# Side-chain substitutions in a nanobody designed against Atc_2609

The target was the UPF0235 protein Atc_2609 from Acidithiobacillus.

Target sequence: MQTPWRPSGSAAGTLTVQVQPGARDDCVVGYHGDALKIRLRARAVDGAANAALLSFLARRLDLGPGQVVLRHGTHSRRKVLVLSELCSHQRQLLDLLLSQSAPVEPHDHRHRPKP

Starting nanobody, numbered sequentially along the chain: QVKLEESGGGLVQAGGSLRLSCAASGSISRILIIGWFRQAPGKEREFVADILWDDGDPYYADSVKGRFTIYRDNYKNTVYLQMNSLKPEDTAVYYCNAQRLGTGEKYWGQGTQVTVSS

All structures and binding effects described here were computed, not measured.

## Step 1. Leu52 to Trp

The variant with Leu52 changed to Trp, in the binder's CDR2 loop, was set against its parent, the starting design, and its predicted binding was inferior. Neither molecule could be placed on the target with confidence, so no contact explained the cost of the larger ring. Leu52 was retained.

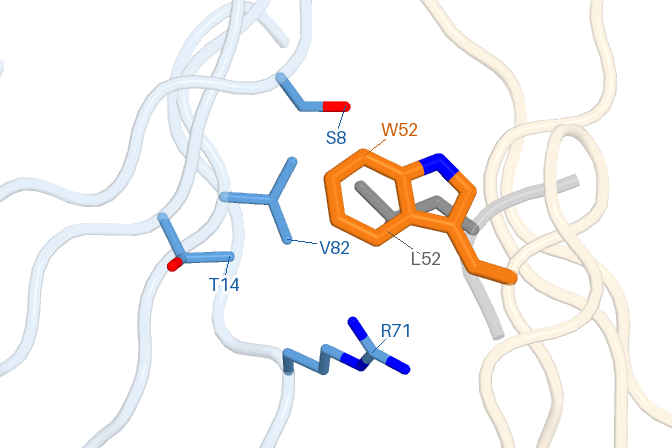
Leu52 to Trp near target Ser8, Thr14, Arg71 and Val82, with the old side chain gray, the new one orange and target residues blue. Here and below, any dashes link polar atoms that lie close in one sampled model; the text goes by what most predictions agree on, which may be fewer bonds.

## Step 2. Asp50 to Leu, Ile51 to Lys and Asp57 to Phe

Versus the parent, the variant carrying Asp50 to Leu, Ile51 to Lys and Asp57 to Phe was predicted to be the weaker binder. These substitutions removed two negative charges from CDR2 and added a positive one. The binding mode remained uncertain, and the loss could not be traced to any one of them. All three were discarded.

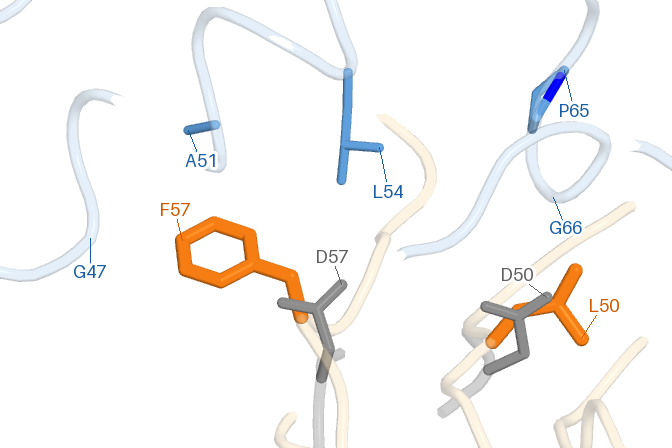
Asp57 to Phe and Asp50 to Leu, with the old binder laid onto the new pose, near target Gly47, Ala51, Leu54, Pro65 and Gly66.

## Step 3. Tyr59 to Gly

With Tyr59 changed to Gly in CDR2, predicted binding was far stronger than for the parent. A well-defined complex now emerged, in which Gly59 only grazed target Arg71 and His72. Glycine has no side chain to offer, so the gain probably came from removing an obstructing ring or from freeing the backbone. This variant became the parent.

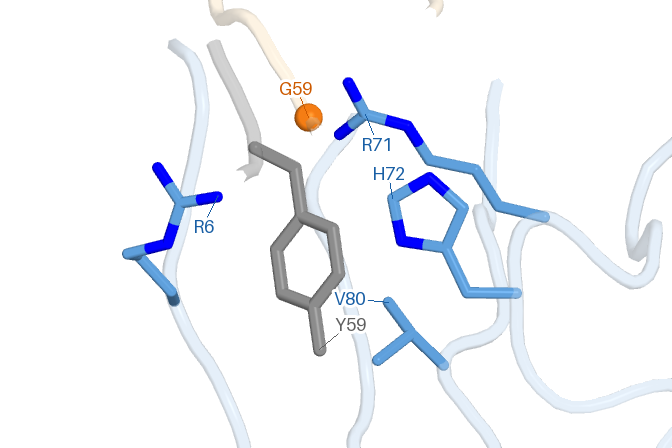
Tyr59 to Gly, shown with target Arg6, Arg71, His72 and Val80.

## Step 4. Leu101 to Lys, Gly102 to Leu and Gly104 to Leu

Once Leu101 to Lys, Gly102 to Leu and Gly104 to Leu were introduced into CDR3, the binder was expected to hold the target more tightly. Leu101 had rested against target Glu85, whereas Lys101 met it only lightly, though with a complementary charge. Gly102 had brushed target Pro65 and Gly66, and Leu102 now packed against Glu85 instead. Position 104 kept a marginal contact with target Val69, and binder Arg30 lost its salt bridge to Glu85.

Replacing two glycines may have added packing surface and stiffened the loop, but the individual contributions were not separated. All three substitutions were carried forward.

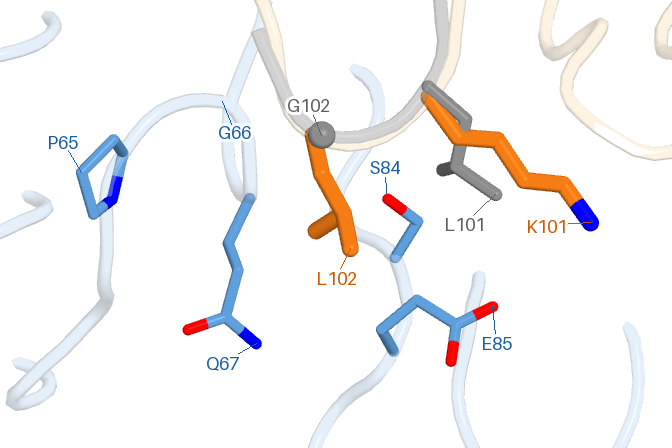
Gly102 to Leu and Leu101 to Lys, shown with target Pro65, Gly66, Gln67, Ser84 and Glu85.

## Step 5. Ile51 to Val and Asp57 to Leu

Ile51 to Val with Asp57 to Leu, both in CDR2, gave what was likely a far poorer binder than the parent. Asp57 had formed salt bridges with target Arg6 and Arg71, and its backbone had hydrogen-bonded to Arg71. Leu57 kept none of these and lay against target Ser8, while Val51 lost the faint contact that Ile51 had made with Arg71. Binder Asp55 also settled against Ser8, and binder Asp50 ceased to pack on target His72.

Giving up the grip on both arginines was a plausible cause, although the valine may have shared the blame. The parent was kept.

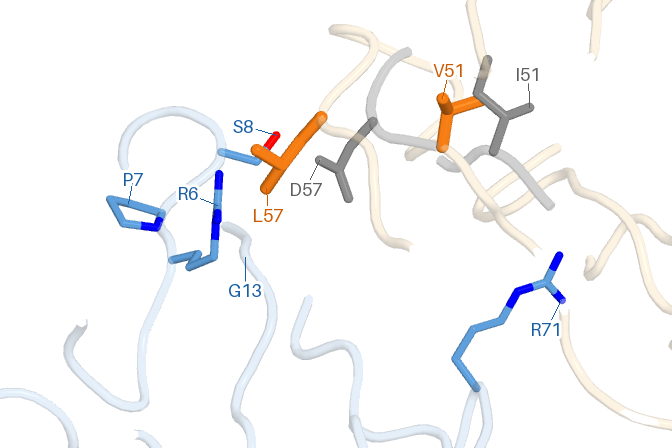
Asp57 to Leu and Ile51 to Val, shown with target Arg6, Pro7, Ser8, Gly13 and Arg71.

## Step 6. Leu32 to Phe

When the Leu32 to Phe variant was compared with the parent, its modelled binding was far inferior. Leu32, in CDR1, had packed against target Val82, a small hydrophobic side chain on a strand. With Phe32 the complex was no longer reliably defined. Both residues are nonpolar, which suggested that the fit depended on shape as well as hydrophobicity. Leu32 stayed.

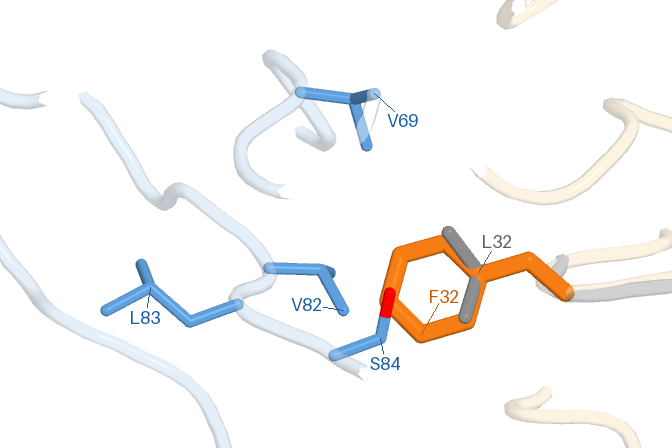
Leu32 to Phe, with the variant laid onto the earlier design's pose, near target Val69, Val82, Leu83 and Ser84.

## Step 7. Asp57 to Trp

Relative to the parent, the Asp57 to Trp variant was predicted to be about an equally good binder. Both salt bridges at this position disappeared, but the indole packed against target Arg6 and Thr14, and the backbone hydrogen bond to target Arg71 survived. Binder Arg30 regained its salt bridge with target Glu85, while binder Asp50 stopped packing on Arg71.

A broad aromatic face can lie favorably against arginine, and here it apparently compensated for the lost charge. The leucine of step 5 had preserved neither the Arg6 contact nor the backbone bond. With no clear gain from tryptophan, Asp57 was retained.

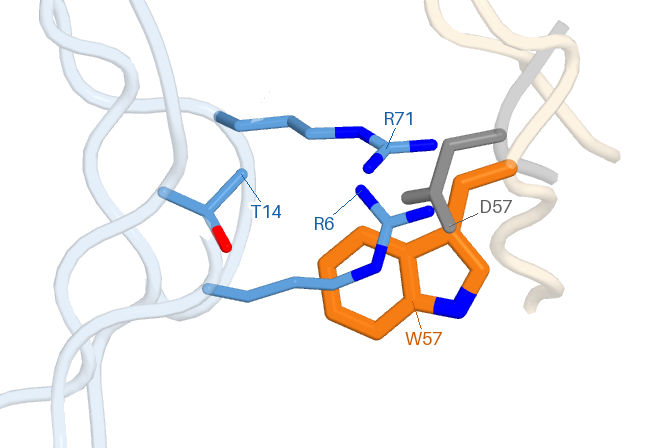
Asp57 to Trp, shown with target Arg6, Thr14 and Arg71.

## Step 8. Gln99 to Val

With Gln99 changed to Val in CDR3, computed binding was stronger than for the parent. Gln99 had only skimmed target Val69, and Val99 made no persistent contact with the target, so direct contacts did not explain the gain. Binder Arg30 recovered its salt bridge to target Glu85, and the β-branched valine may have steadied the base of the loop. Val99 was carried forward.

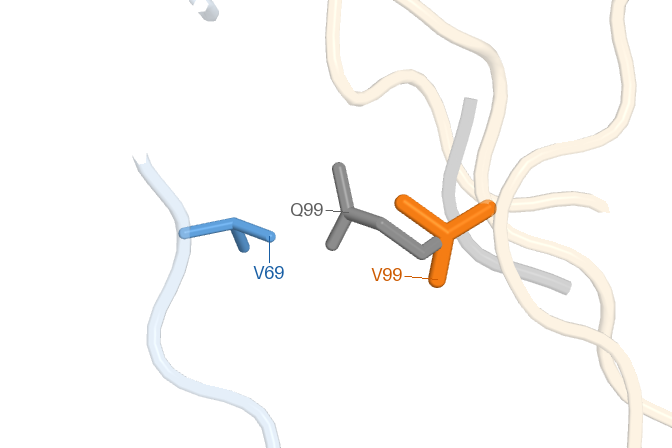
Gln99 to Val, shown with target Val69.

## Step 9. Leu104 to Asp

Once Leu104 was changed to Asp, the binder was predicted to hold the target far more loosely. In the current parent, this CDR3 leucine packed against target Gly66 and Val69. Aspartate scarcely reached either, and the salt bridge between binder Arg30 and target Glu85 was lost. A short, strongly hydrated carboxylate was presumably a poor cover for this largely nonpolar patch. The substitution was rejected.

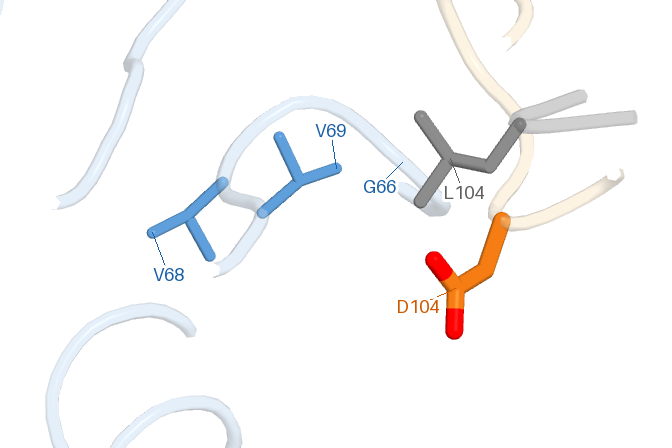
Leu104 to Asp, shown with target Gly66, Val68 and Val69.

## Step 10. Leu52 to Tyr

Leu52 to Tyr in CDR2 likely made a much poorer binder than the parent. Leu52 had packed against target Arg71, whose long side chain offers a nonpolar stem as well as a charged tip. The tyrosine variant had no dependable binding mode. Together with the tryptophan of step 1, this suggested that the site accommodated large rings badly. Leu52 was kept.

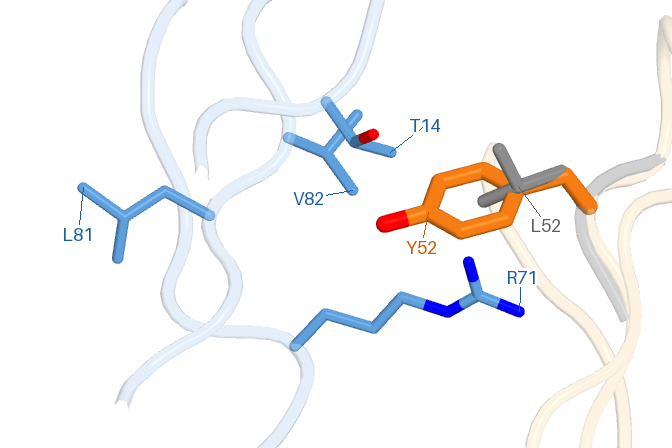
Leu52 to Tyr, with the variant laid onto the earlier design's pose, near target Thr14, Arg71, Leu81 and Val82.

## Step 11. Asp54 to Ile and Arg100 to Leu

The variant combining Asp54 to Ile in CDR2 and Arg100 to Leu in CDR3 was set against the parent, and its predicted binding was superior. Neither original residue had made a lasting target contact. Ile54 lightly touched target Ser8, and Leu100 still had no steady partner there. The salt bridge to target Glu85, however, passed from binder Arg30 to binder Lys101.

The benefit may have been indirect, through a repositioning of the loops, and could not be assigned to either substitution alone. Both entered the parent.

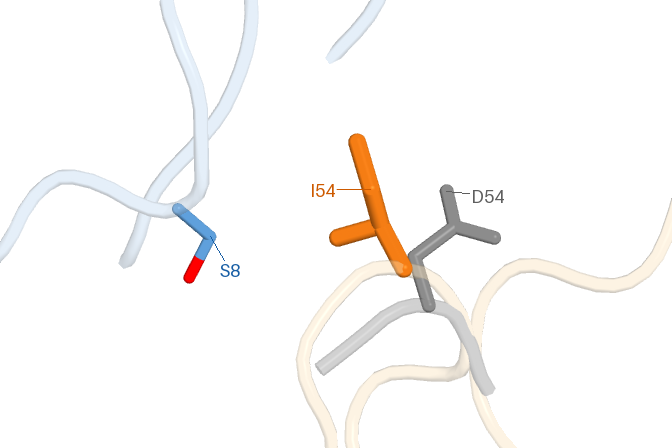
Asp54 to Ile, shown with target Ser8.

## Step 12. Leu32 to Met, Asp50 to Lys and Leu104 to Ser

Versus the parent, the variant with Leu32 to Met, Asp50 to Lys and Leu104 to Ser was probably the weaker binder by far. Leu32 had packed on target Val82, and Leu104 on target Gly66 and Val69. Asp50 had nestled against target Arg71 and His72, forming a salt bridge to the first and a hydrogen bond to the second.

The variant could not be placed reliably. A lysine facing Arg71 would be expected to turn attraction into repulsion, but all three CDRs had changed at once, leaving the cause unresolved. None of the substitutions was kept.

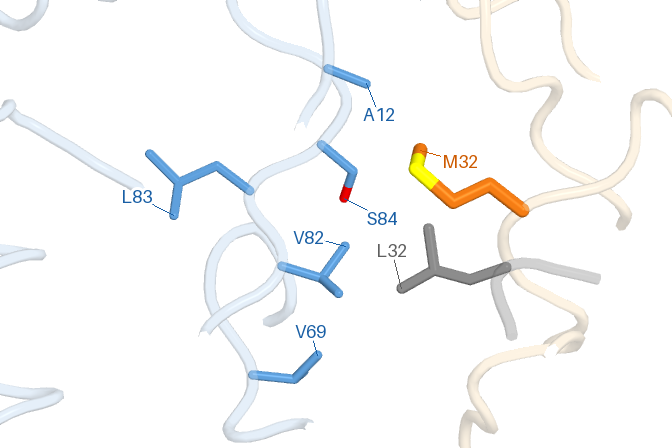
Leu32 to Met, shown with target Ala12, Val69, Val82, Leu83 and Ser84.

## Step 13. Leu104 to Tyr

With Leu104 changed to Tyr, modelled binding was far weaker than for the parent. Tyrosine preserved the packing on target Gly66 and Val69, extended it to target Val68 and hydrogen-bonded to that residue's backbone. The contacts therefore did not account for the loss. The ring may have strained the loop or buried its hydroxyl at a cost, a reminder that additional contacts need not improve a fit. Leu104 remained.

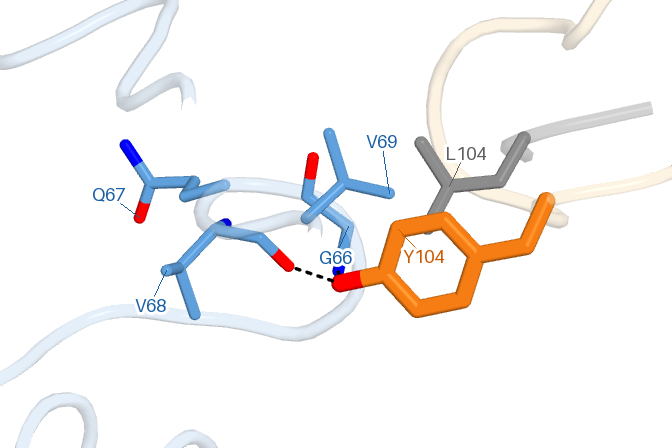
Leu104 to Tyr, shown with target Gly66, Gln67, Val68 and Val69.

## Step 14. Asp55 to Thr, Asp57 to Asn and Leu104 to Phe

Once Asp55 to Thr, Asp57 to Asn and Leu104 to Phe were introduced, the binder was expected to hold the target much more loosely. In CDR2, Asp55 had packed against and hydrogen-bonded to target Ser8, and Asp57 had bridged target Arg6 and Arg71. Leu104 had covered target Gly66 and Val69.

No trustworthy complex was obtained. Asparagine offers neither aspartate's charge nor tryptophan's broad surface, and phenylalanine again put a ring at position 104. Either change, or the threonine, could have contributed. The parent was unchanged.

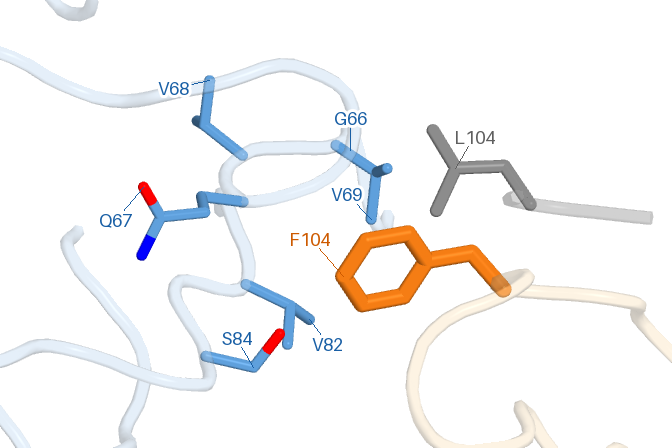
Leu104 to Phe, shown with target Gly66, Gln67, Val68, Val69, Val82 and Ser84.

## Step 15. Leu104 to Ser

Leu104 to Ser, made on its own, likely gave a far poorer binder than the parent. Packing against target Gly66 and Val69 dwindled to slight contact. This substitution could thus have sufficed for the decline in step 12, though that did not clear the other two. Taken with aspartate and tyrosine, serine implied that the patch needed an aliphatic side chain of about leucine's size. Leu104 was retained.

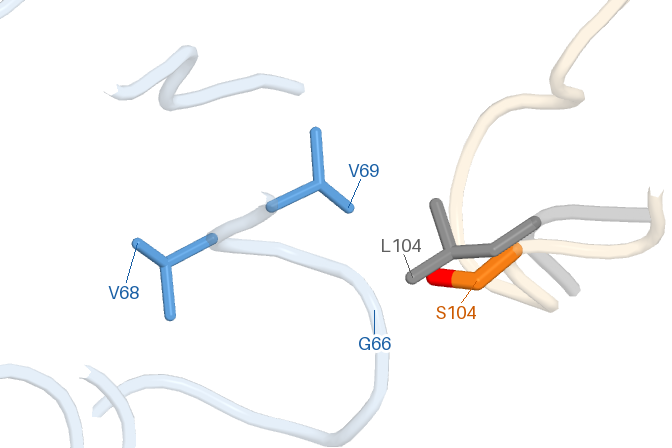
Leu104 to Ser, shown with target Gly66, Val68 and Val69.

## Step 16. Leu52 to Pro

Set against the parent, the Leu52 to Pro variant showed far inferior predicted binding. Leu52 by now packed against both Arg71 and Val82 of the target, whereas the proline variant had no well-defined position. Proline has less reach and constrains the backbone, so it may have both removed this packing and distorted CDR2. It was discarded.

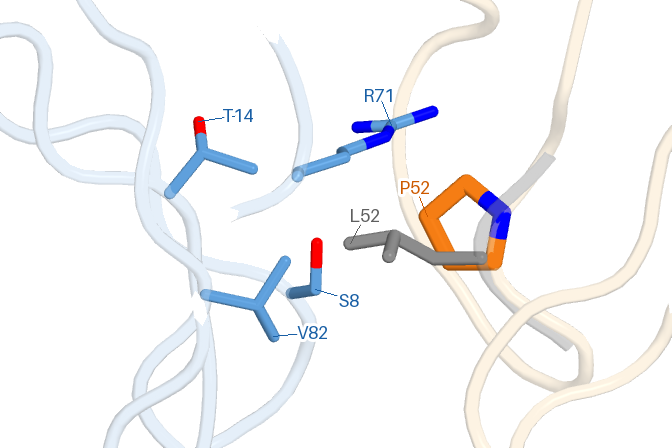
Leu52 to Pro, with the variant laid onto the earlier design's pose, near target Ser8, Thr14, Arg71 and Val82.

## Step 17. Leu52 to Tyr

Versus the parent, which now carried Ile54 and Leu100, the Leu52 to Tyr variant was predicted to be a much weaker binder. As in step 10, the complex became uncertain once the leucine, here resting on target Arg71 and Val82, was replaced. The agreement between two backgrounds pointed to a local mismatch in shape. Leu52 was kept.

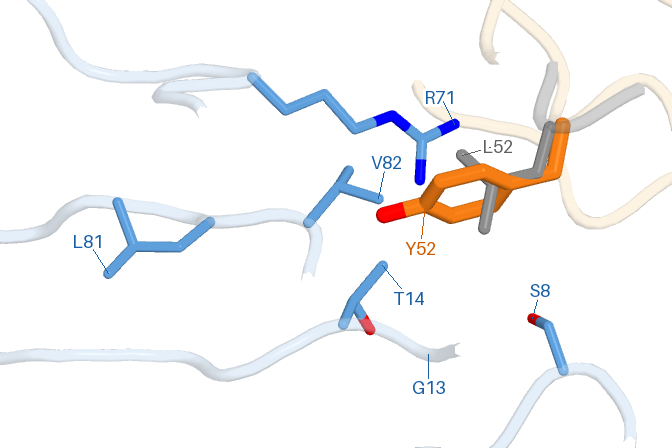
Leu52 to Tyr, with the variant laid onto the earlier design's pose, near target Ser8, Gly13, Thr14, Arg71, Leu81 and Val82.

## What the target wants from a binder

The best design was that of step 11, which had a confidently modelled interface and was predicted to bind far better than the starting nanobody. It carried Ile54, Gly59, Val99, Leu100, Lys101, Leu102 and Leu104.

Final sequence: QVKLEESGGGLVQAGGSLRLSCAASGSISRILIIGWFRQAPGKEREFVADILWIDGDPGYADSVKGRFTIYRDNYKNTVYLQMNSLKPEDTAVYYCNAVLKLTLEKYWGQGTQVTVSS

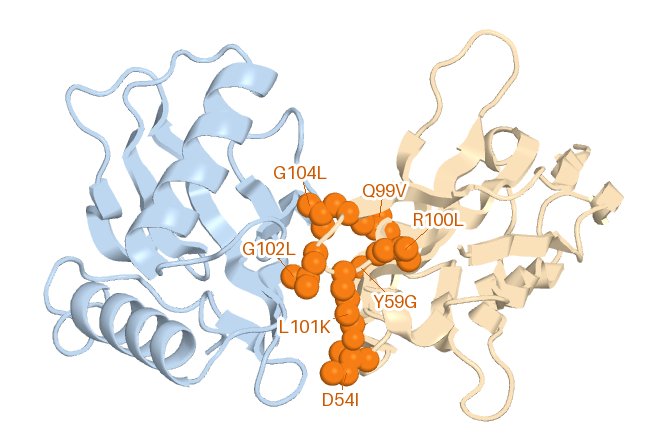
The whole final complex, with the target pale blue, the binder pale orange and the side chains that differ from the start as orange spheres.

The predictions favored an acidic CDR2 facing the target's basic strands. Binder Asp50 engaged target Arg71 and His72, binder Asp57 paired with target Arg6 and Arg71, and binder Asp55 hydrogen-bonded to target Ser8 in a loop. Only Asp57 was varied alone, and tryptophan served about as well there. At position 59, glycine was strongly preferred to tyrosine.

Nonpolar side chains carried much of the remaining interface. Binder Leu32, Ile33 and Leu52 surrounded target Val82, with the latter two also lying against Arg71, and framework Phe47 packed on target His72. In CDR3, Leu104 covered target Gly66 and Val69, Leu102 lay against target Gln67 and Glu85, and Lys101 supplied a positive partner for Glu85.

The predictions favored keeping leucine at binder positions 32, 52 and 104. They argued against aromatic rings at all three, proline at 52 and small polar residues at 104, and, less directly, against removing the CDR2 aspartates without replacing their interactions.